Mutating a minibinder against RusA

The target was the endodeoxyribonuclease RusA.

Target sequence: MTYAGEVRGQGRPRFARSGHAYKDAASRAYEERLAQCWVEQSGACFDGPVRVSVSVWRHLPRSKPKGVTEEPDTLKPDADNIAKAVLDALNGVAWRDDSQVVALSVRKFPRRRVPTDTDILYVVVESEEL

Starting minibinder sequence: MSEKEIKAIINHLKSQLEFLEKIYNYLVENKDDDGVFKGEEEMFKIFIEGAERAFKRLKKAGMDKDPEVVSLRKKILDLYNDFKKLKRSR

In silico complex, binder last:
């Protein structure tokens, strides 16, 4: 799956007056966009163990001097929060339950200069066959 | 491998071809900027490697001679060859 757009991480849970945790509307909307992207580009729902790989390429902030062409992506959202948002979005979509994910890797590649300020989230899901 | 899984791999490869074409066009536009070219080159190679793994899975499923799969593989390989030619011309 290749998602072109703002890459988000999982936010902190919000709480209802009842004390139950819930997810805000922006986080739900982001997860819905990721799920729709998966359905359109792959549509597989795996029944067995899977490996998940998450790759992120984000653009350089416009405030950076023009001589800077790339830099390590050490800005928020954090890699673990990016991966959690992906897992939550694809749970019940690309697999039936998160327990099926037996390996998870995530990498934030160096930010680079692009003409459109376009960010890329690249997700690969593969069956874990021994 | 199910027919549904095979179809999903083929759809994934079609989407990867679209993104590879966009990356290639950007590399052409920025061939004289070493920093930009180097950054986008890494992304291009990772997408090519992903496509190669997908074709290996299709071959294991007996789909390596399907006309749609053959056409997708040719287009992706042609684009990779174009990338290599572009890299040599820098």
């Amino acid at each position: 799956m290749t998602y072109a757009g703002e890459v988000r991480g999982q936010g902190r849970p919000r709480f209802a007056r009842s004390g139950h945790a819930y997810k805000d509307a922006a986080s739900r909307a982001y997860e819905e966009r990721l799920a729709q992207c998966w359905v359109e580009q792959s549509g597989a729902c795996f029944d067995g163990p899977v490996r998940v790989s998450v790759s992120v390429w984000r653009h350089l902030p416009r405030s950076k001097p023009k001589g800077v062409t790339e830099e390590p992506d050490t800005l928020k959202p954090d890699a673990d929060n990016i991966a959690k948002a992906v897992l939550d979005a694809l749970n019940g979509v690309a697999w039936r339950d998160d327990s099926q994910v037996v390996a998870l890797s995530v990498r934030k590649f160096p930010r680079r200069r692009v003409p459109t300020d376009t960010d890329i989230l690249y997700v690969v899901v593969e069956s874990e066959e021994l | 491998m199910s027919e549904k899984e095979i179809k999903a791999i083929i759809n994934h490869l079609k989407s990867q071809l679209e993104f590879l074409e966009k990356i290639y066009n950007y590399l052409v536009e920025n061939k004289d900027d070493d920093g930009v070219f180097k950054g986008e080159e890494e992304m291009f190679k990772i997408f090519i490697e992903g496509a190669e793994r997908a074709f290996k899975r299709l071959k294991k499923a007996g789909m390596d001679k399907d006309p749609e799969v053959v056409s997708l593989r040719k287009k992706i390989l042609d684009l990779y060859n174009d990338f290599k030619k572009l890299k040599r011309s820098r």

All structures and outcomes here were computed, not measured in an assay.

The first mutant, N11→L/F19→Q/G35→T, lowered predicted affinity. In the binder's first helix, F19 had packed against target T2 and I120, while binder N11 and G35 had only grazed the target. The mutant could not be placed with confidence. Loss of the aromatic ring was a plausible cause, though the mutations were not separated. The starting sequence remained the working design.

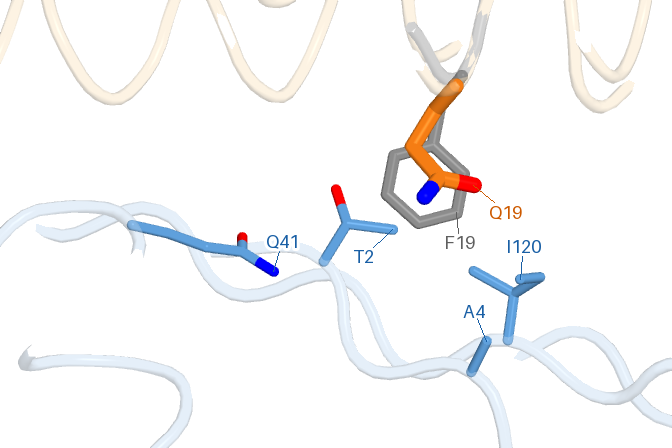
F19→Q near target T2, A4, Q41 and I120, with the old side chain gray, the new one orange and target residues blue. Here and below, any dashes link polar atoms that lie close in one sampled model; a bond that most other predictions lack is treated as absent in the text.

Grafting A8→G onto the working design left its predicted grip about the same, and the mutation was not kept. The alanine had rested on target A44, whereas glycine only brushed target E40, Q41 and S42. The methyl group apparently contributed little.

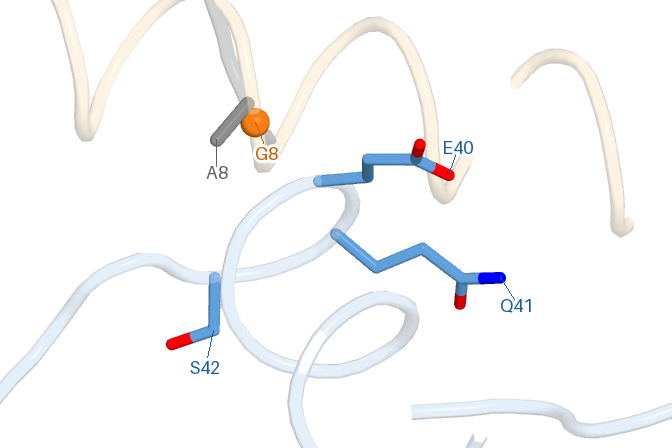
A8→G near target E40, Q41 and S42, with the old binder laid onto the new pose.

With I46→S, the complex was predicted to form about as readily. This second-helix isoleucine had touched target W57, F109 and Y122, of which serine kept only W57. New packing by binder E5 on target F46 and binder H12 on target Y122 may have compensated. Isoleucine stayed.

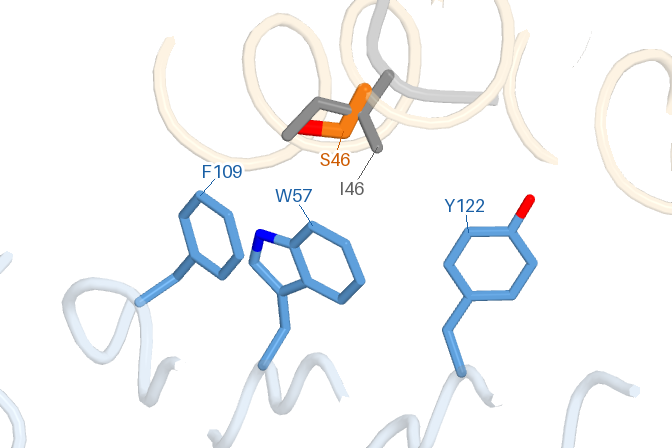
I46→S beside target W57, F109 and Y122.

It seemed that A8→I/Q16→W/E42→F left predicted affinity far lower. Binder A8 had sat against target A44, Q16 had hydrogen-bonded to target Y122, and E42 had formed a salt bridge with target R107. No reliable pose emerged for the rejected mutant, so crowding and lost polar bonds were both possible explanations.

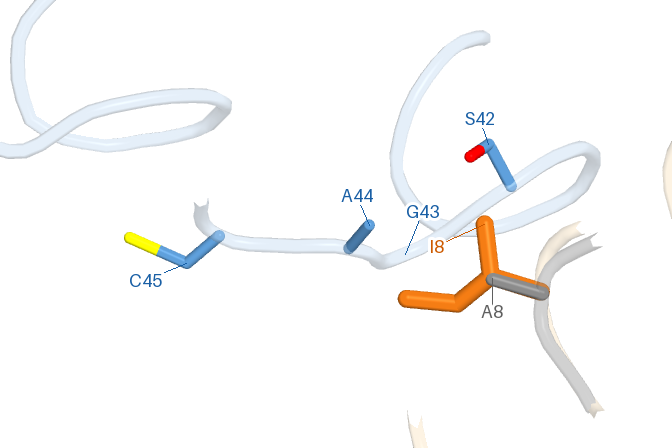
A8→I near target S42, G43, A44 and C45, with the mutant laid onto the earlier design's pose.

What M43→F did to the binder was lower its predicted affinity. Methionine in the second helix had packed on target W57, and with phenylalanine the binding arrangement became uncertain. A rigid ring may not have fitted where a flexible chain did, and methionine was retained.

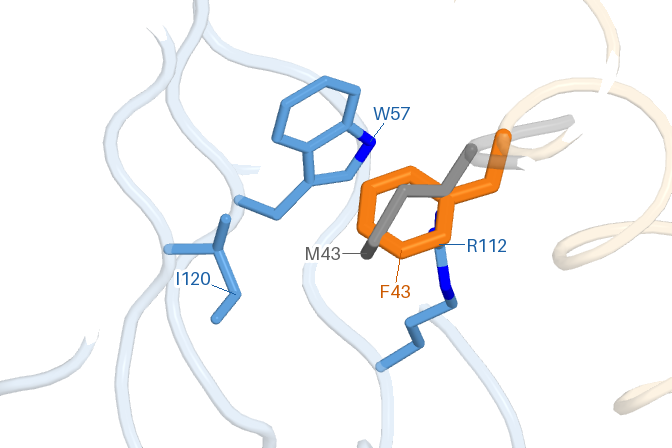
M43→F beside target W57, R112 and I120.

Adding D33→Y to the working design left its modelled grip essentially unchanged. Neither residue at this binder loop position made a lasting contact with the target, so the ring presumably had nothing to pack on. It was not adopted.

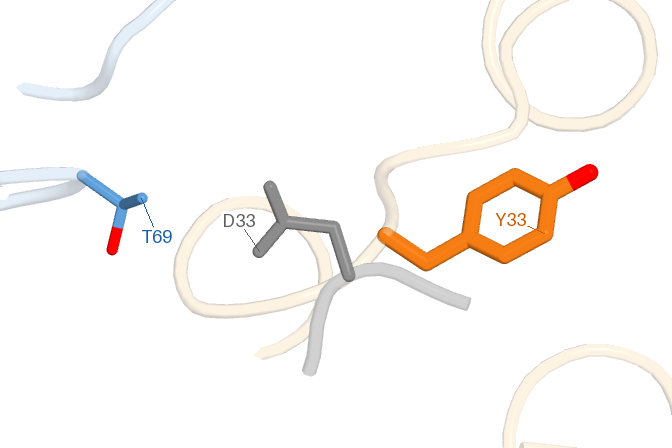
D33→Y shown with target T69.

Once the binder underwent E40→N, its complex was predicted to form far more readily. In the second helix, glutamate had made a salt bridge with target R112, whereas asparagine hydrogen-bonded to the backbone of target R113. Binder Y26 also gained packing on target R113, V36 on target T69 and E5 on target F46, although binder E42 lost its bridge to target R107. The short, neutral amide probably seated the helix better against this target loop. This mutant became the working design.

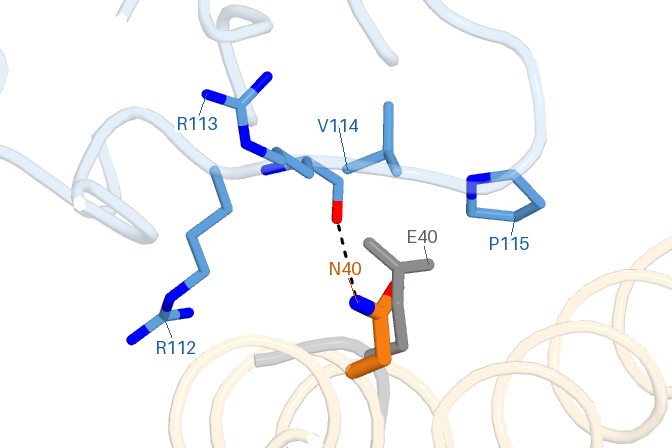
E40→N beside target R112, R113, V114 and P115.

K4→R/K7→Q/A8→G appeared to leave predicted affinity higher, and all three mutations were carried forward. Neither lysine had held a steady contact, but R4 hydrogen-bonded to the backbone of target G43, while Q7 and G8 lightly touched target S42. Binder N11 gained a bond to that serine's backbone too. Glycine had been neutral alone in an earlier background, which suggested that the gain came from the arginine's reach or from the combination.

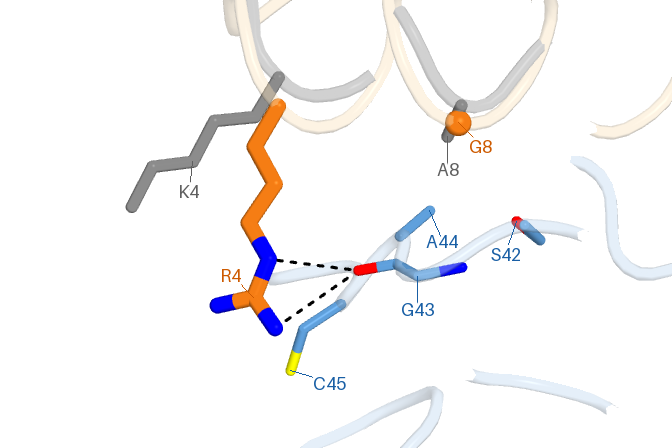
A8→G and K4→R near target S42, G43, A44 and C45.

The reversal N40→E sharply lowered predicted affinity and was discarded. Glutamate recovered its salt bridge with target R112 but gave up the backbone bond to target R113. Binder E42 switched from target R112 to R107, and binder V36 and K60 lost contacts. A salt bridge, it appeared, could be worth less than the arrangement it displaced.

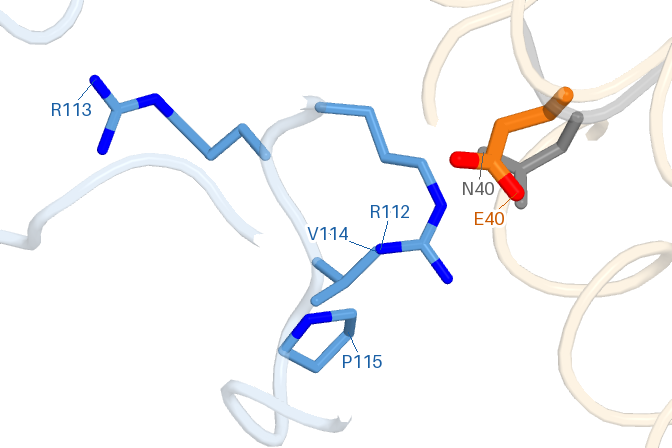
N40→E beside target R112, R113, V114 and P115.

Grafting G39→A onto the working design greatly loosened its predicted grip. Glycine had just skimmed target R112, whereas alanine packed on target E70. Again binder E42 moved from target R112 to R107, V36 left target R113, and K60 lost its bridge to target E129. Even one methyl group probably shifted the second helix, and glycine stayed.

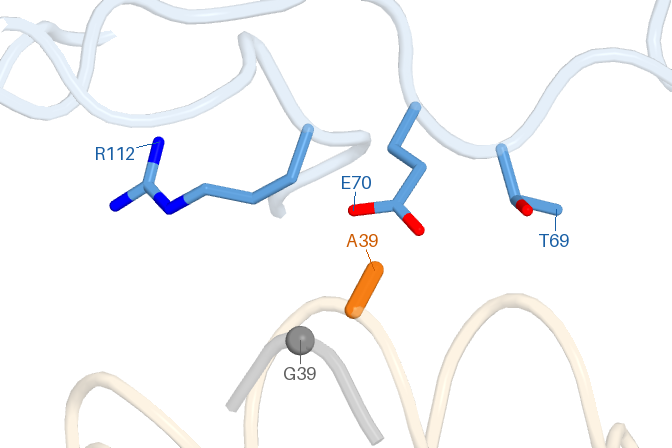
G39→A near target T69, E70 and R112.

With N11→Y, the complex was expected to form less readily. Tyrosine still packed on target S42 but lacked asparagine's hydrogen bond to its backbone, and binder R4 lost its bond to target G43. This loop seemed better served by a small polar partner than by a ring. Asparagine was kept.

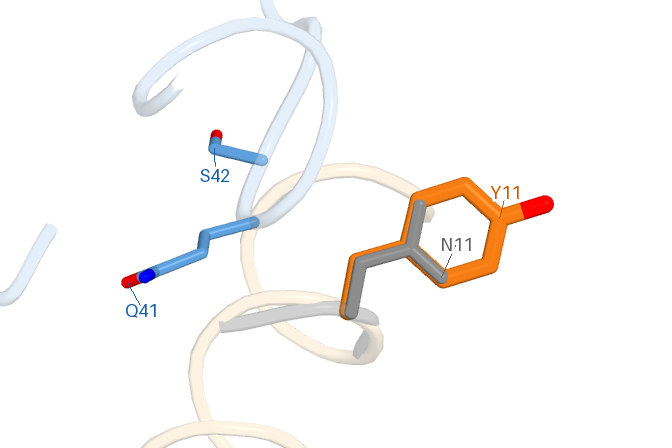
N11→Y beside target Q41 and S42.

On its own, F19→Q seemed to leave modelled affinity far lower. Phenylalanine had covered target T2, T116 and I120, while glutamine reached only I120. Contacts also rearranged along the first helix, with binder E5 leaving target F46 and N11 leaving target S42. The ring likely anchored that helix, and it was retained.

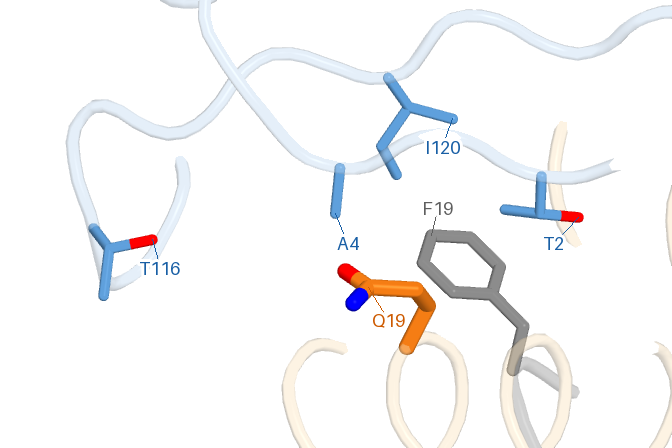
F19→Q near target T2, A4, T116 and I120.

The effect of Y26→R/M43→N/R57→E was a large drop in predicted affinity, with no dependable pose. Binder Y26 had lain on target R113, V114 and P115, M43 on target W57, V114 and I120, and R57 on target E126. The mutations removed hydrophobic surface and risked like-charge repulsion at target R113 and E126. Any of them could have been responsible, and none was kept.

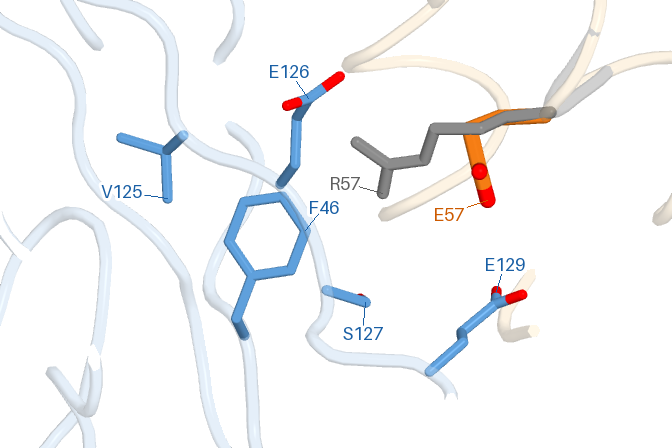
R57→E near target F46, V125, E126, S127 and E129, with the mutant laid onto the earlier design's pose.

Introducing F47→Y into the working design improved its predicted grip. Phenylalanine in the second helix had packed on target T2, W57 and Y122. Tyrosine preserved both aromatic contacts and hydrogen-bonded to T2, so its hydroxyl apparently found a polar partner at the edge of a hydrophobic patch. Binder E5 and G8 also gained hydrogen bonds, to target D47 and S42 respectively. The mutation was carried forward.

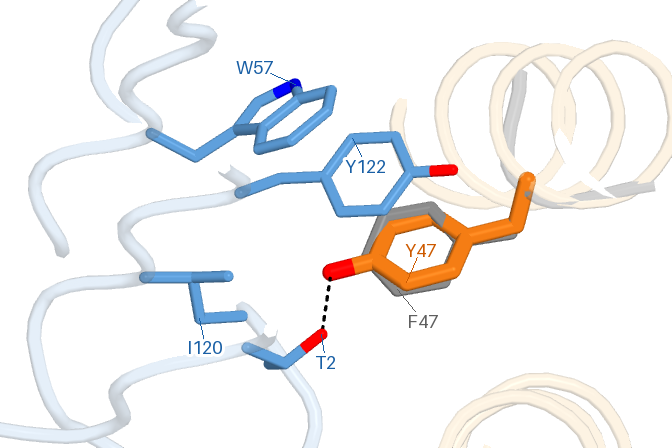
F47→Y among target T2, W57, I120 and Y122.

After Q16→L, the complex was predicted to form about as readily as before. Glutamine's hydrogen bond to target T2 gave way to leucine packing on target Y122, and the new bonds from binder E5 and G8 disappeared. Hydrophobic contact may have offset the polar losses. Glutamine stayed.

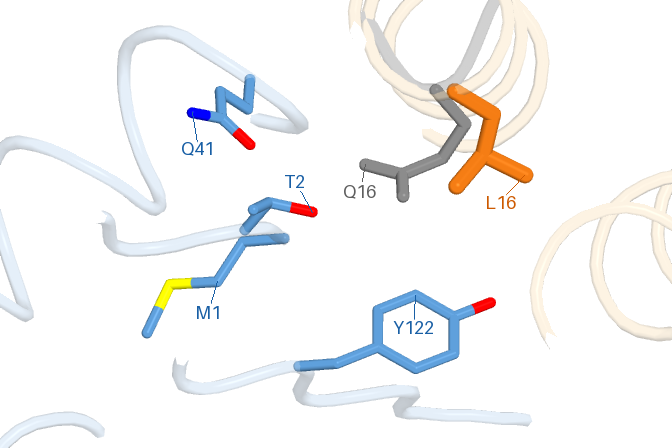
Q16→L near target M1, T2, Q41 and Y122.

K22→I appeared to leave computed affinity about where it was, and was not adopted. In the first helix, isoleucine packed on target P115, which lysine had scarcely reached, but binder M43 lost its own contact with that proline. One contact may simply have replaced the other.

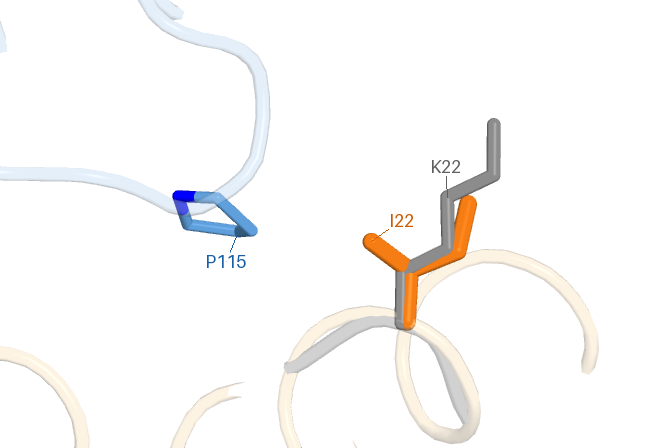
K22→I beside target P115.

Together, Y26→L/N40→H/I46→A lowered the binder's predicted affinity. Leucine kept target P115 but lost R113 and V114. Histidine leaned on target V114 without asparagine's bond to target R113, and alanine held target W57 but lost F109 and Y122. With contacts lost at all three sites, no single mutation could be blamed, and the mutant was set aside.

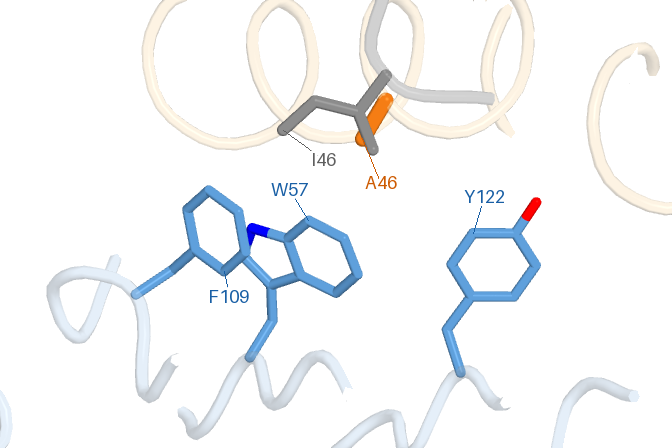
I46→A beside target W57, F109 and Y122.

Grafting G50→A onto the working design left its predicted grip much the same. Alanine packed on target Y122, which glycine had only grazed, while binder M43 moved from target P115 to V114. Unlike binder position 39, this second-helix site seemed to have room for a methyl group, but without a clear gain glycine remained.

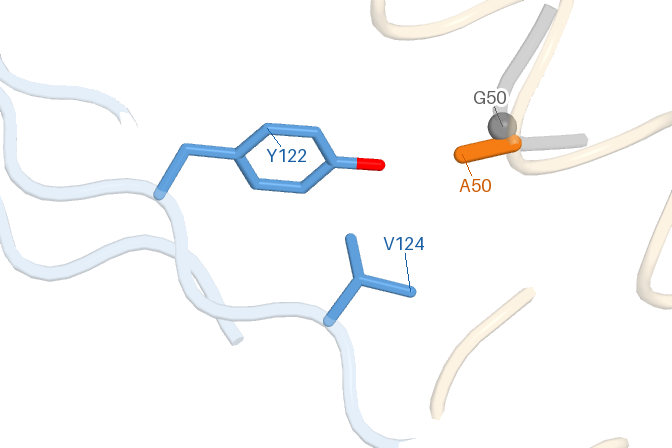
G50→A near target Y122 and V124.

With S15→A/Y26→F/K45→L, the complex was expected to form about as readily. Alanine packed on target Q41 as serine had, and phenylalanine kept tyrosine's contacts with target R113, V114 and P115, suggesting that neither hydroxyl was essential. Binder position 45 had no steady partner either way. The working design was left as it stood.

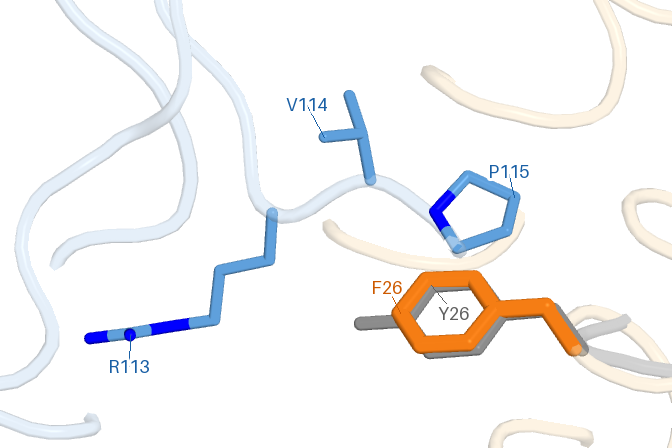
Y26→F beside target R113, V114 and P115.

The best design overall carried K4→R/K7→Q/A8→G/E40→N/F47→Y. It had a confidently modelled interface and was predicted to bind far better than the starting design.

Final sequence: MSEREIQGIINHLKSQLEFLEKIYNYLVENKDDDGVFKGNEEMFKIYIEGAERAFKRLKKAGMDKDPEVVSLRKKILDLYNDFKKLKRSR

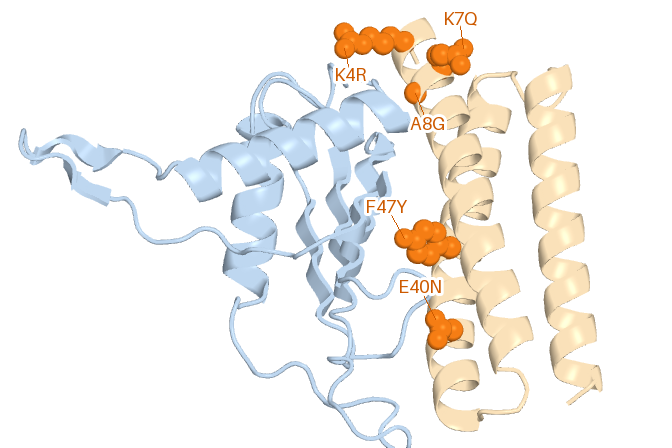
The whole final complex, with the target pale blue, the binder pale orange and the side chains that differ from the start as orange spheres.

Against RusA, the predictions favored a hydrophobic center with well-placed hydrogen bonds around it. That center called for an aromatic ring at binder position 19 against target T2, T116 and I120, a flexible methionine at 43 against target W57, and a tyrosine at 47 that packed on target W57 and Y122 while bonding to T2. Binder I46 shared this patch, although serine was tolerated there in the starting design.

At the target's loops, the predictions favored bonds to the backbone. Binder N40 reached target R113, accompanied by glycine at 39, a ring at 26 and a salt bridge from E42 to target R112. Binder R4 and N11 reached target G43 and S42, with a small residue at 8 between them. In the final model, basic binder residues R53, R57 and K60 also paired with the acidic target E126 and E129, though none was mutated alone. The changes to avoid, by these predictions, were glutamate at binder position 40, even a methyl group at 39, glutamine at 19, and bulky rings at 11 or 43.